Shaping a minibinder against a Bacillaceae aminopeptidase

The starting design is a 73-residue minibinder that lays its strands across a helix of the target, an aminopeptidase from Bacillaceae, and pairs its first strand with the edge of a target strand.

Target: MYLTHYANVIVNVGVSVEKGDLIKINFSSEHLPLVRELTKEAYKNGAHYVSLDLQDPEIERNRVNYLAEDFLDEFPNTEVQNQLNYAKSGYSMITIKAPTFSNQRDESIERASILTKTKSMAMRPCQTYGMENHNKWYRKKFS

Starting binder: GPFSATIDIPRKDGRPLRIEILPGSLPLTDIEPLPDDDDDTVVYPDPDDPNVRYVRRGGFLLRFEDIDLPDDQ

Computed backbone of the complex, before any changes:
């Protein structure tokens, strides 16, 4: 399979990477071969740095199923600050969507819902920063 | 099996872009080399959805879609 060609279209036509860009790629482990090609193309186009963020549905399922109940309503501030720092530094984001495995389809649907809410509430500063600085989506949330 | 992926790219001056690598794209034996000095990119609008277009470059076809955030409701 020649993933190089897909990466070329994504980087050059989709993202349009430019010299000096800071790029963050969110992905799952099954897409790592594509990510390798994306990083190569990004650097060939002059990207300054490509940061990688692995978001694997099976790993997230472990958190849903096994996180101690004491922590269901707590999300680490270091994770919030990291995301805010990426936004403040002007990172361009690329998200390769995880496969359609839903944590919410297991016996842990209630835990998944709580964790989603907890993370969403904790991440509000990142959302607010994006809106105020036109980082993205200013969206169409209510048109 | 055929490789597929969906890539979401937020854009600060526009709607987020979704790019899909569709299963069953061109067979390997029909893949042209990546053109180093050929940037002949062809865009095919979807006649039924103004948010969708297909982008072909070097024998590869990807589906581009301007999307909205899915949590608006």
């Amino acid at each position: 399979m020649y993933l190089t060609h897909y990466a070329n279209v994504i980087v050059n036509v989709g993202v349009s990477v430019e010299k000096g860009d800071l790029i963050k790629i969110n992905f799952s482990s099954e897409h790592l071969p594509l990510v390798r090609e994306l990083t190569k193309e990004a650097y060939k186009n002059g990207a300054h740095y490509v940061s990688l963020d692995l978001q694997d549905p099976e790993i997230e399922r472990n958190r849903v199923n096994y996180l101690a109940e004491d922590f269901l309503d707590e999300f680490p501030n270091t994770e919030v600050q990291n995301q805010l720092n990426y936004a403040k530094s002007g990172y361009s984001m690329i998200t390769i969507k995880a496969p359609t495995f839903s944590n919410q389809r297991d016996e842990s649907i209630e835990r998944a819902s709580i964790l989603t809410k907890t993370k969403s509430m904790a991440m509000r500063p990142c959302q607010t920063y994006g809106m105020e600085n036109h980082n993205k989506w200013y969206r169409k949330k209510f048109s | 099996g055929p490789f597929s992926a969906t890539i979401d790219i937020p854009r600060k001056d526009g709607r987020p872009l979704r790019i899909e690598i569709l299963p069953g794209s061109l067979p390997l034996t029909d893949i042209e080399p990546l053109p180093d000095d050929d940037d002949d990119t062809v865009v095919y609008p979807d006649p039924d959805d103004p948010n969708v277009r297909y982008v072909r470059r070097g024998g590869f076809l990807l589906r581009f879609e301007d999307i909205d955030l899915p949590d608006d409701q």

Binder I7, I19, I21, F60, L62 and F64 cover the target's helix around Y6, V9, I10 and V13. Binder D8 makes a backbone hydrogen bond with target T95 and a salt bridge with K97. All structures and binding effects here come from computation, not measurement. Each design is compared with its parent, the best so far, and its changes carry forward only if it becomes the new parent.

Once I7->V and I21->V are in the binder, predicted affinity is lower. I7 rested against target I10 and I96, and I21 against Y6. Each valine is a carbon shorter and may fill its space less well, but the model cannot place this design reliably.

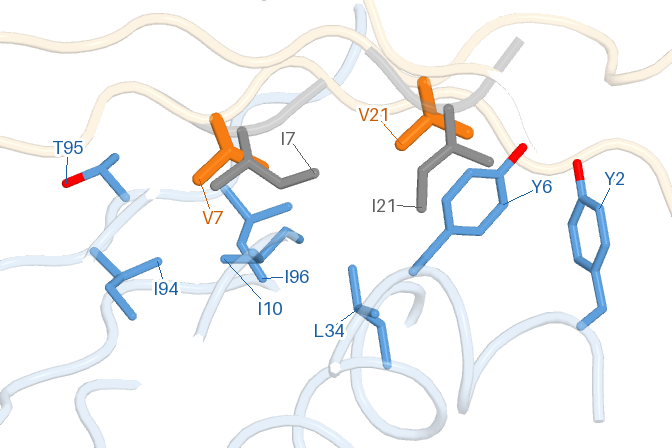
I7->V and I21->V near target Y6, I10 and I96, with old side chains gray, new ones orange and target residues blue. Throughout, dashed lines are the polar contacts of just the one model drawn; the text counts only contacts that most of the models share.

Checked in silico, I21->P looks like a downgrade. The isoleucine lay against target Y6, and proline shortens that reach while removing a backbone NH. With no dependable pose, the cause stays uncertain.

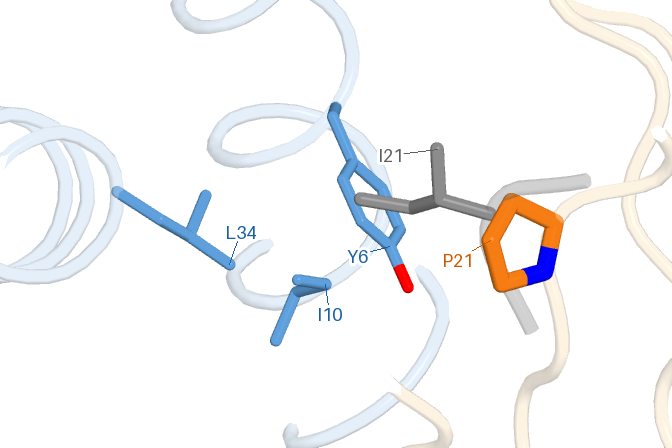
I21->P beside target Y6, I10 and L34.

It seems that A5->V is unfavorable to predicted binding. The binder's alanine only grazed target H31, L34 and I96. Valine might crowd the spot, but this pose is also too uncertain to tell.

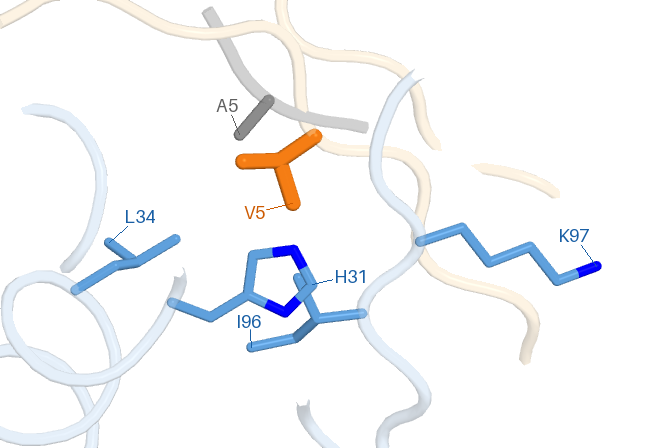
A5->V near target H31, L34 and I96.

With P10->V, predicted affinity is much higher. Proline leaned on target M93 but had no NH to donate. Valine forms a backbone hydrogen bond with M93, which probably helps by extending the strand pairing. The pose shifts, bringing binder R11 against target V15 and costing binder S4 its bond to target H31. This is the new parent.

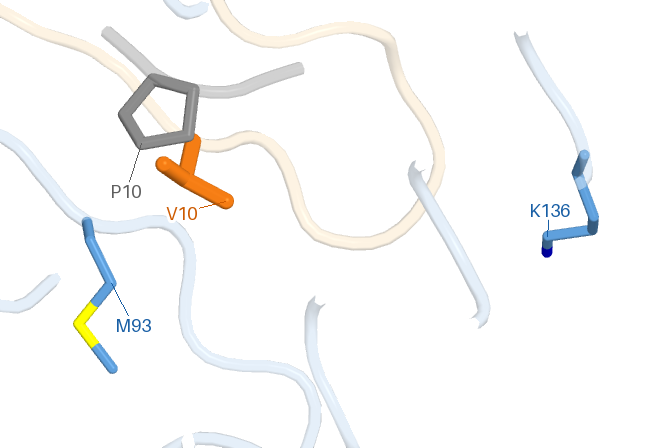
P10->V next to target M93.

In silico, F64->Y looks like a step down. The phenylalanine covered target V9, V13 and G14, while tyrosine keeps only V13. The added hydroxyl seems a poor match for this nonpolar patch, even though binder R11 gains a hydrogen bond to the target backbone.

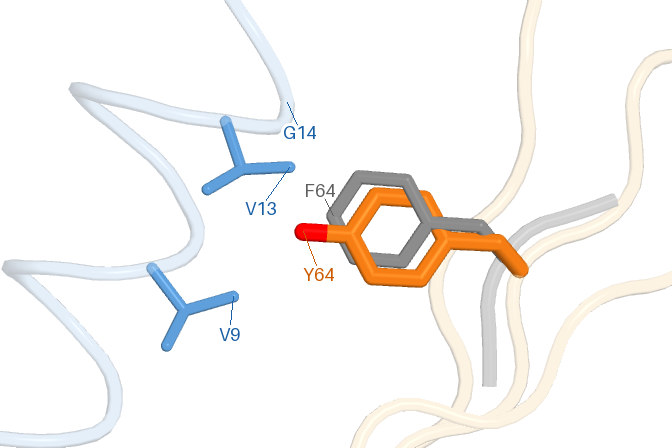
F64->Y over target V9, V13 and G14.

Together, I9->V and R57->K appear favorable to predicted binding. Binder V9 keeps target V15 but lets go of G14. K57 trades arginine's hydrogen bond with target N8 for side-chain contact, and still touches target V9. Binder V10 and V55 also settle against target M93 and V9, respectively. The fit may be snugger, though neither change can be credited alone. This design becomes the parent.

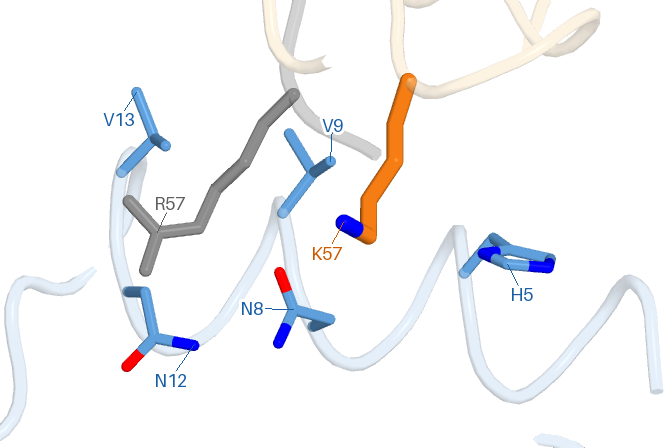
R57->K beside target H5, N8 and V9.

Once V9->F and I21->V are in the binder, predicted affinity falls sharply. The phenylalanine reaches beyond target V15 to S92, M93 and I94, and V21 still meets Y6. However, binder V10, R11 and I19 lose their packing against target M93, V15 and I10, respectively. The large ring may be pushing its neighbors away, although the shorter V21 could share the blame.

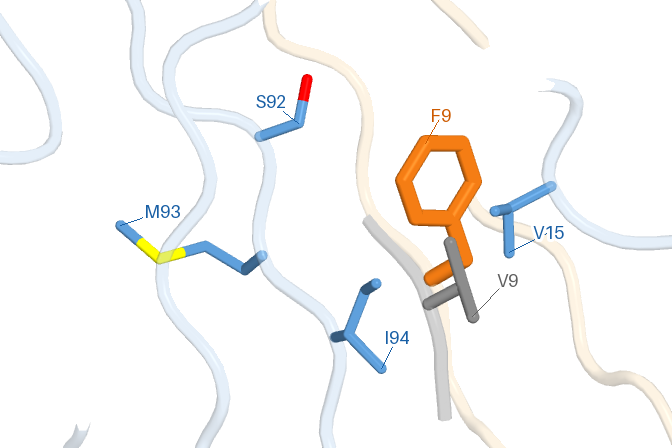
V9->F among target V15, S92, M93 and I94.

Modelled together, the binder changes G14->D and L17->P look like a major downgrade. The glycine sat at the fringe of target W137, and the leucine covered target G14. Losing a flexible glycine and putting proline into the second strand could both strain the fold, but there is no trustworthy pose to confirm it.

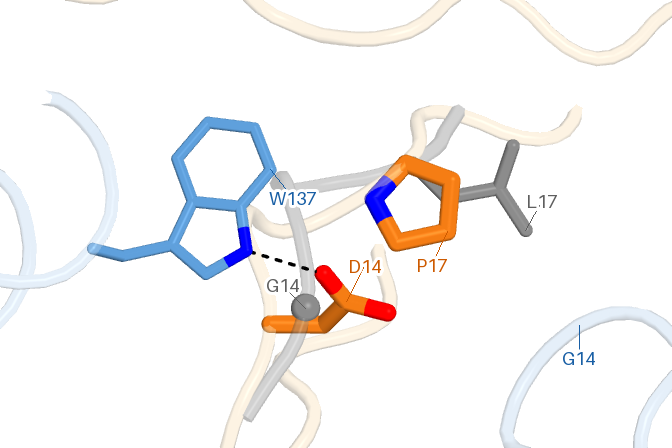
Binder G14->D and L17->P near target G14 and W137.

F64->W seems strongly unfavorable to predicted binding. Like tyrosine, tryptophan holds target V13 and gives up V9 and G14, and binder V55 also leaves target V9. New polar contacts from binder R11 and K12 do not compensate. Both larger rings fare worse, suggesting a site sized for phenylalanine.

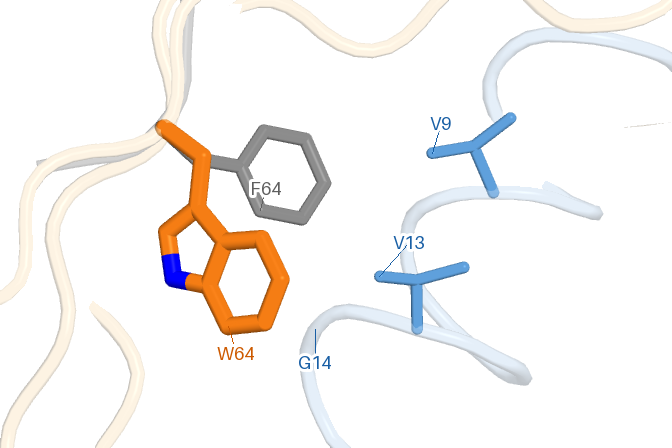
F64->W over target V9, V13 and G14.

With D8->R, predicted affinity is far lower. Aspartate paired with the backbone of target T95 and formed a salt bridge with K97. Arginine makes no lasting contact, and the binder adopts a different pose. Placing a positive charge beside K97 plausibly dislodges the strand.

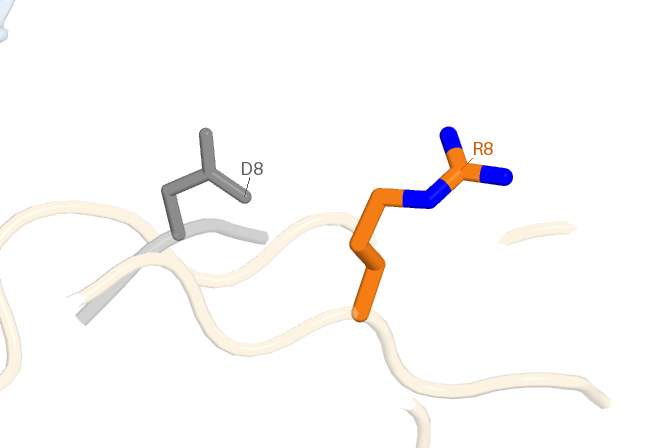
D8->R with the old binder laid onto the new pose, where no target residue is close enough to draw.

Checked computationally, R15->F with P16->Y looks like a wash. Binder F15 meets target W137 as the arginine did. Y16 keeps proline's contact with target H134 and adds a hydrogen bond to the G130 backbone. Binder residues 12 to 14 gain contacts too, so the interface grows without an evident benefit, for reasons the structure leaves unclear. The parent stays.

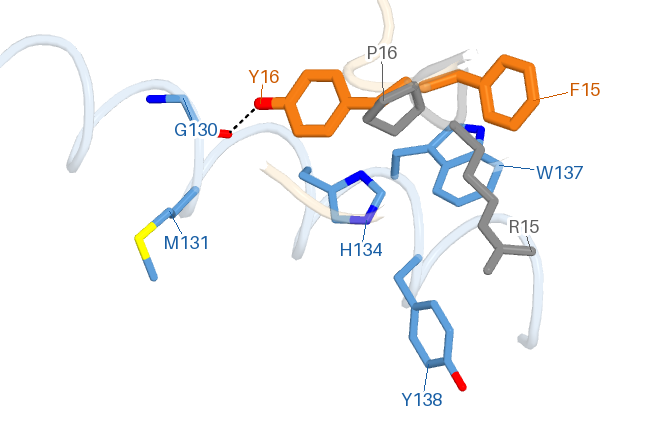
R15->F and P16->Y near target G130, H134 and W137.

The combination of I7->T, D13->L, I21->F and F60->T appears very unfavorable to predicted binding. Binder T7 adds a hydrogen bond to target Y6, and F21 reaches Y2 as well as Y6. L13 swaps a backbone bond with target W137 for nonpolar contact. T60 bonds to target H5 but abandons Y2 and Y6, and the pose shifts. Losing that aromatic cover may matter, though no change is isolated.

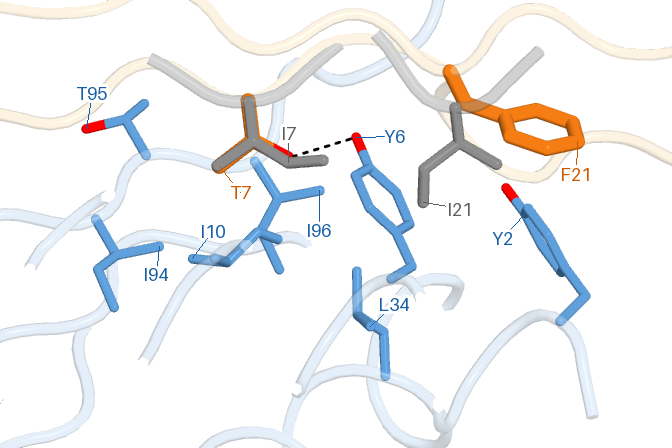
I7->T and I21->F around target Y2, Y6 and I10.

Once S4->N, I7->T, I21->P and L62->F are in, predicted affinity is higher. Binder N4 merely brushes target Y2, where serine had no steady contact. T7 releases target I96, keeps I10 and hydrogen bonds to Y6, while P21 stays against Y6. F62 adds target Y2 to leucine's contacts with Y6 and V9. The backbones of binder F3 and A5 now bond to target Y2 and Y6, respectively. P21 and T7 each appeared in a lower-ranked design earlier, so their value probably depends on their surroundings. This becomes the parent.

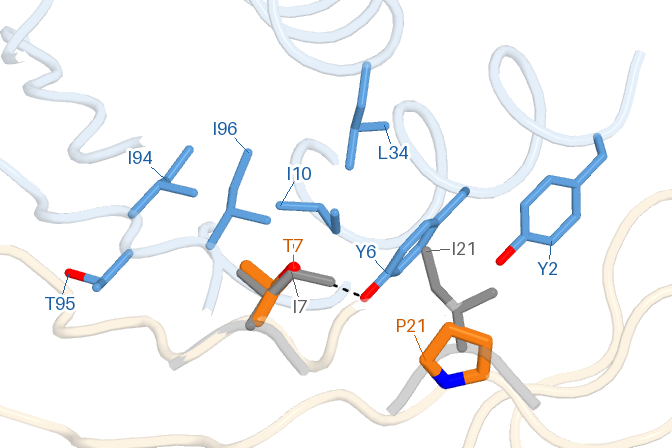
I7->T and I21->P around target Y2, Y6 and I10.

In the model, reverting with T7->I and P21->I looks like a downgrade. The isoleucines touch more of the target, with I7 regaining I96 and I21 reaching Y2. But the hydrogen bond from position 7 to target Y6 disappears, and binder F62 loses target Y2. The smaller pair seems to suit this parent, perhaps by leaving room around those tyrosines.

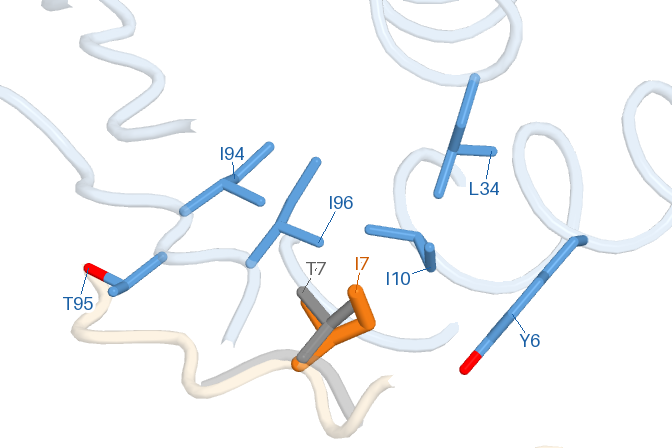
T7->I beside target Y6, I10 and I96.

It seems that N4->F, T7->Y, G14->Q and D68->L together are unfavorable to predicted binding. Binder positions 4 and 14 remain marginal, and 68 loses its faint contact with target H134 and Y138. Binder Y7 lies against target I10, L34 and I96 without threonine's bond to Y6. The pose shifts, and the backbone bonds from binder F3 and A5 vanish, possibly because of the added bulk.

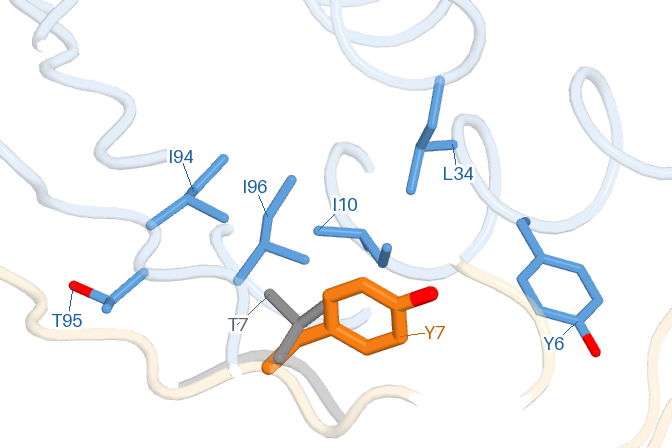
T7->Y among target Y6, I10, L34 and I96.

With P2->T, T7->L, K57->N and F62->N, predicted affinity is much lower. Binder T2 loosens proline's contact with target E30. L7 spreads onto target I94 and I96 but cannot hydrogen bond to Y6. N57 retains only target V9, losing H5 and N8, and N62 retains only Y6, losing Y2 and V9. Thinner cover over the helix is a likely cost, though the four changes cannot be separated.

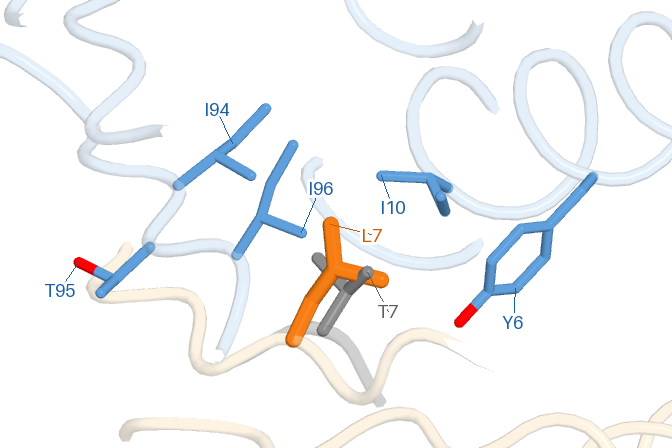
T7->L among target Y6, I10, I94 and I96.

The best design overall carries S4->N, I7->T, I9->V, P10->V, I21->P, R57->K and L62->F. It has a confidently modelled interface and is predicted to bind far better than the start.

Final binder: GPFNATTDVVRKDGRPLRIEPLPGSLPLTDIEPLPDDDDDTVVYPDPDDPNVRYVRKGGFLFRFEDIDLPDDQ

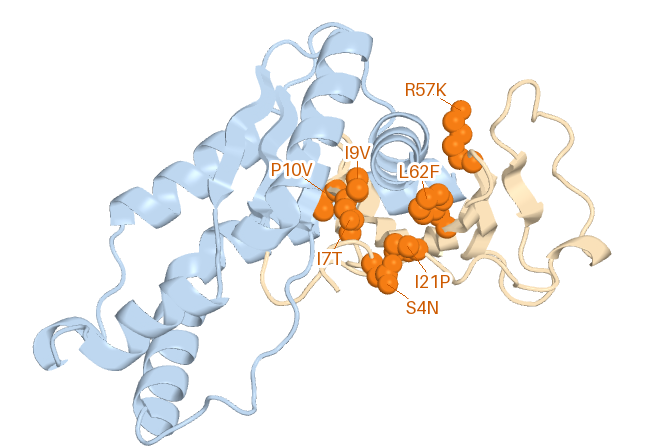
The whole final complex, with the target pale blue, the binder pale orange and side chains that differ from the start as orange spheres.

The predictions favor a binder that pairs along the target's M93, T95 and K97 through the backbones of its residues 10, 8 and 6. Position 10 does better with valine, which has a free NH, than with proline, and position 8 with an acid facing target K97. Over the target's helix, they favor phenylalanine at binder 64 against V9, V13 and G14, and the best design also has phenylalanines at 60 and 62 and lysine at 57. Compact residues at binder 7, 9 and 21, including a threonine at 7 that bonds to target Y6, are supported only in combination with other changes.

The predictions argue against a positive charge at binder 8 and larger rings at 64. Less directly, they discourage bulk at 7 and 9, proline at 17, and small polar replacements at 60 and 62. Extra contacts near target H134 and W137 bring no predicted gain.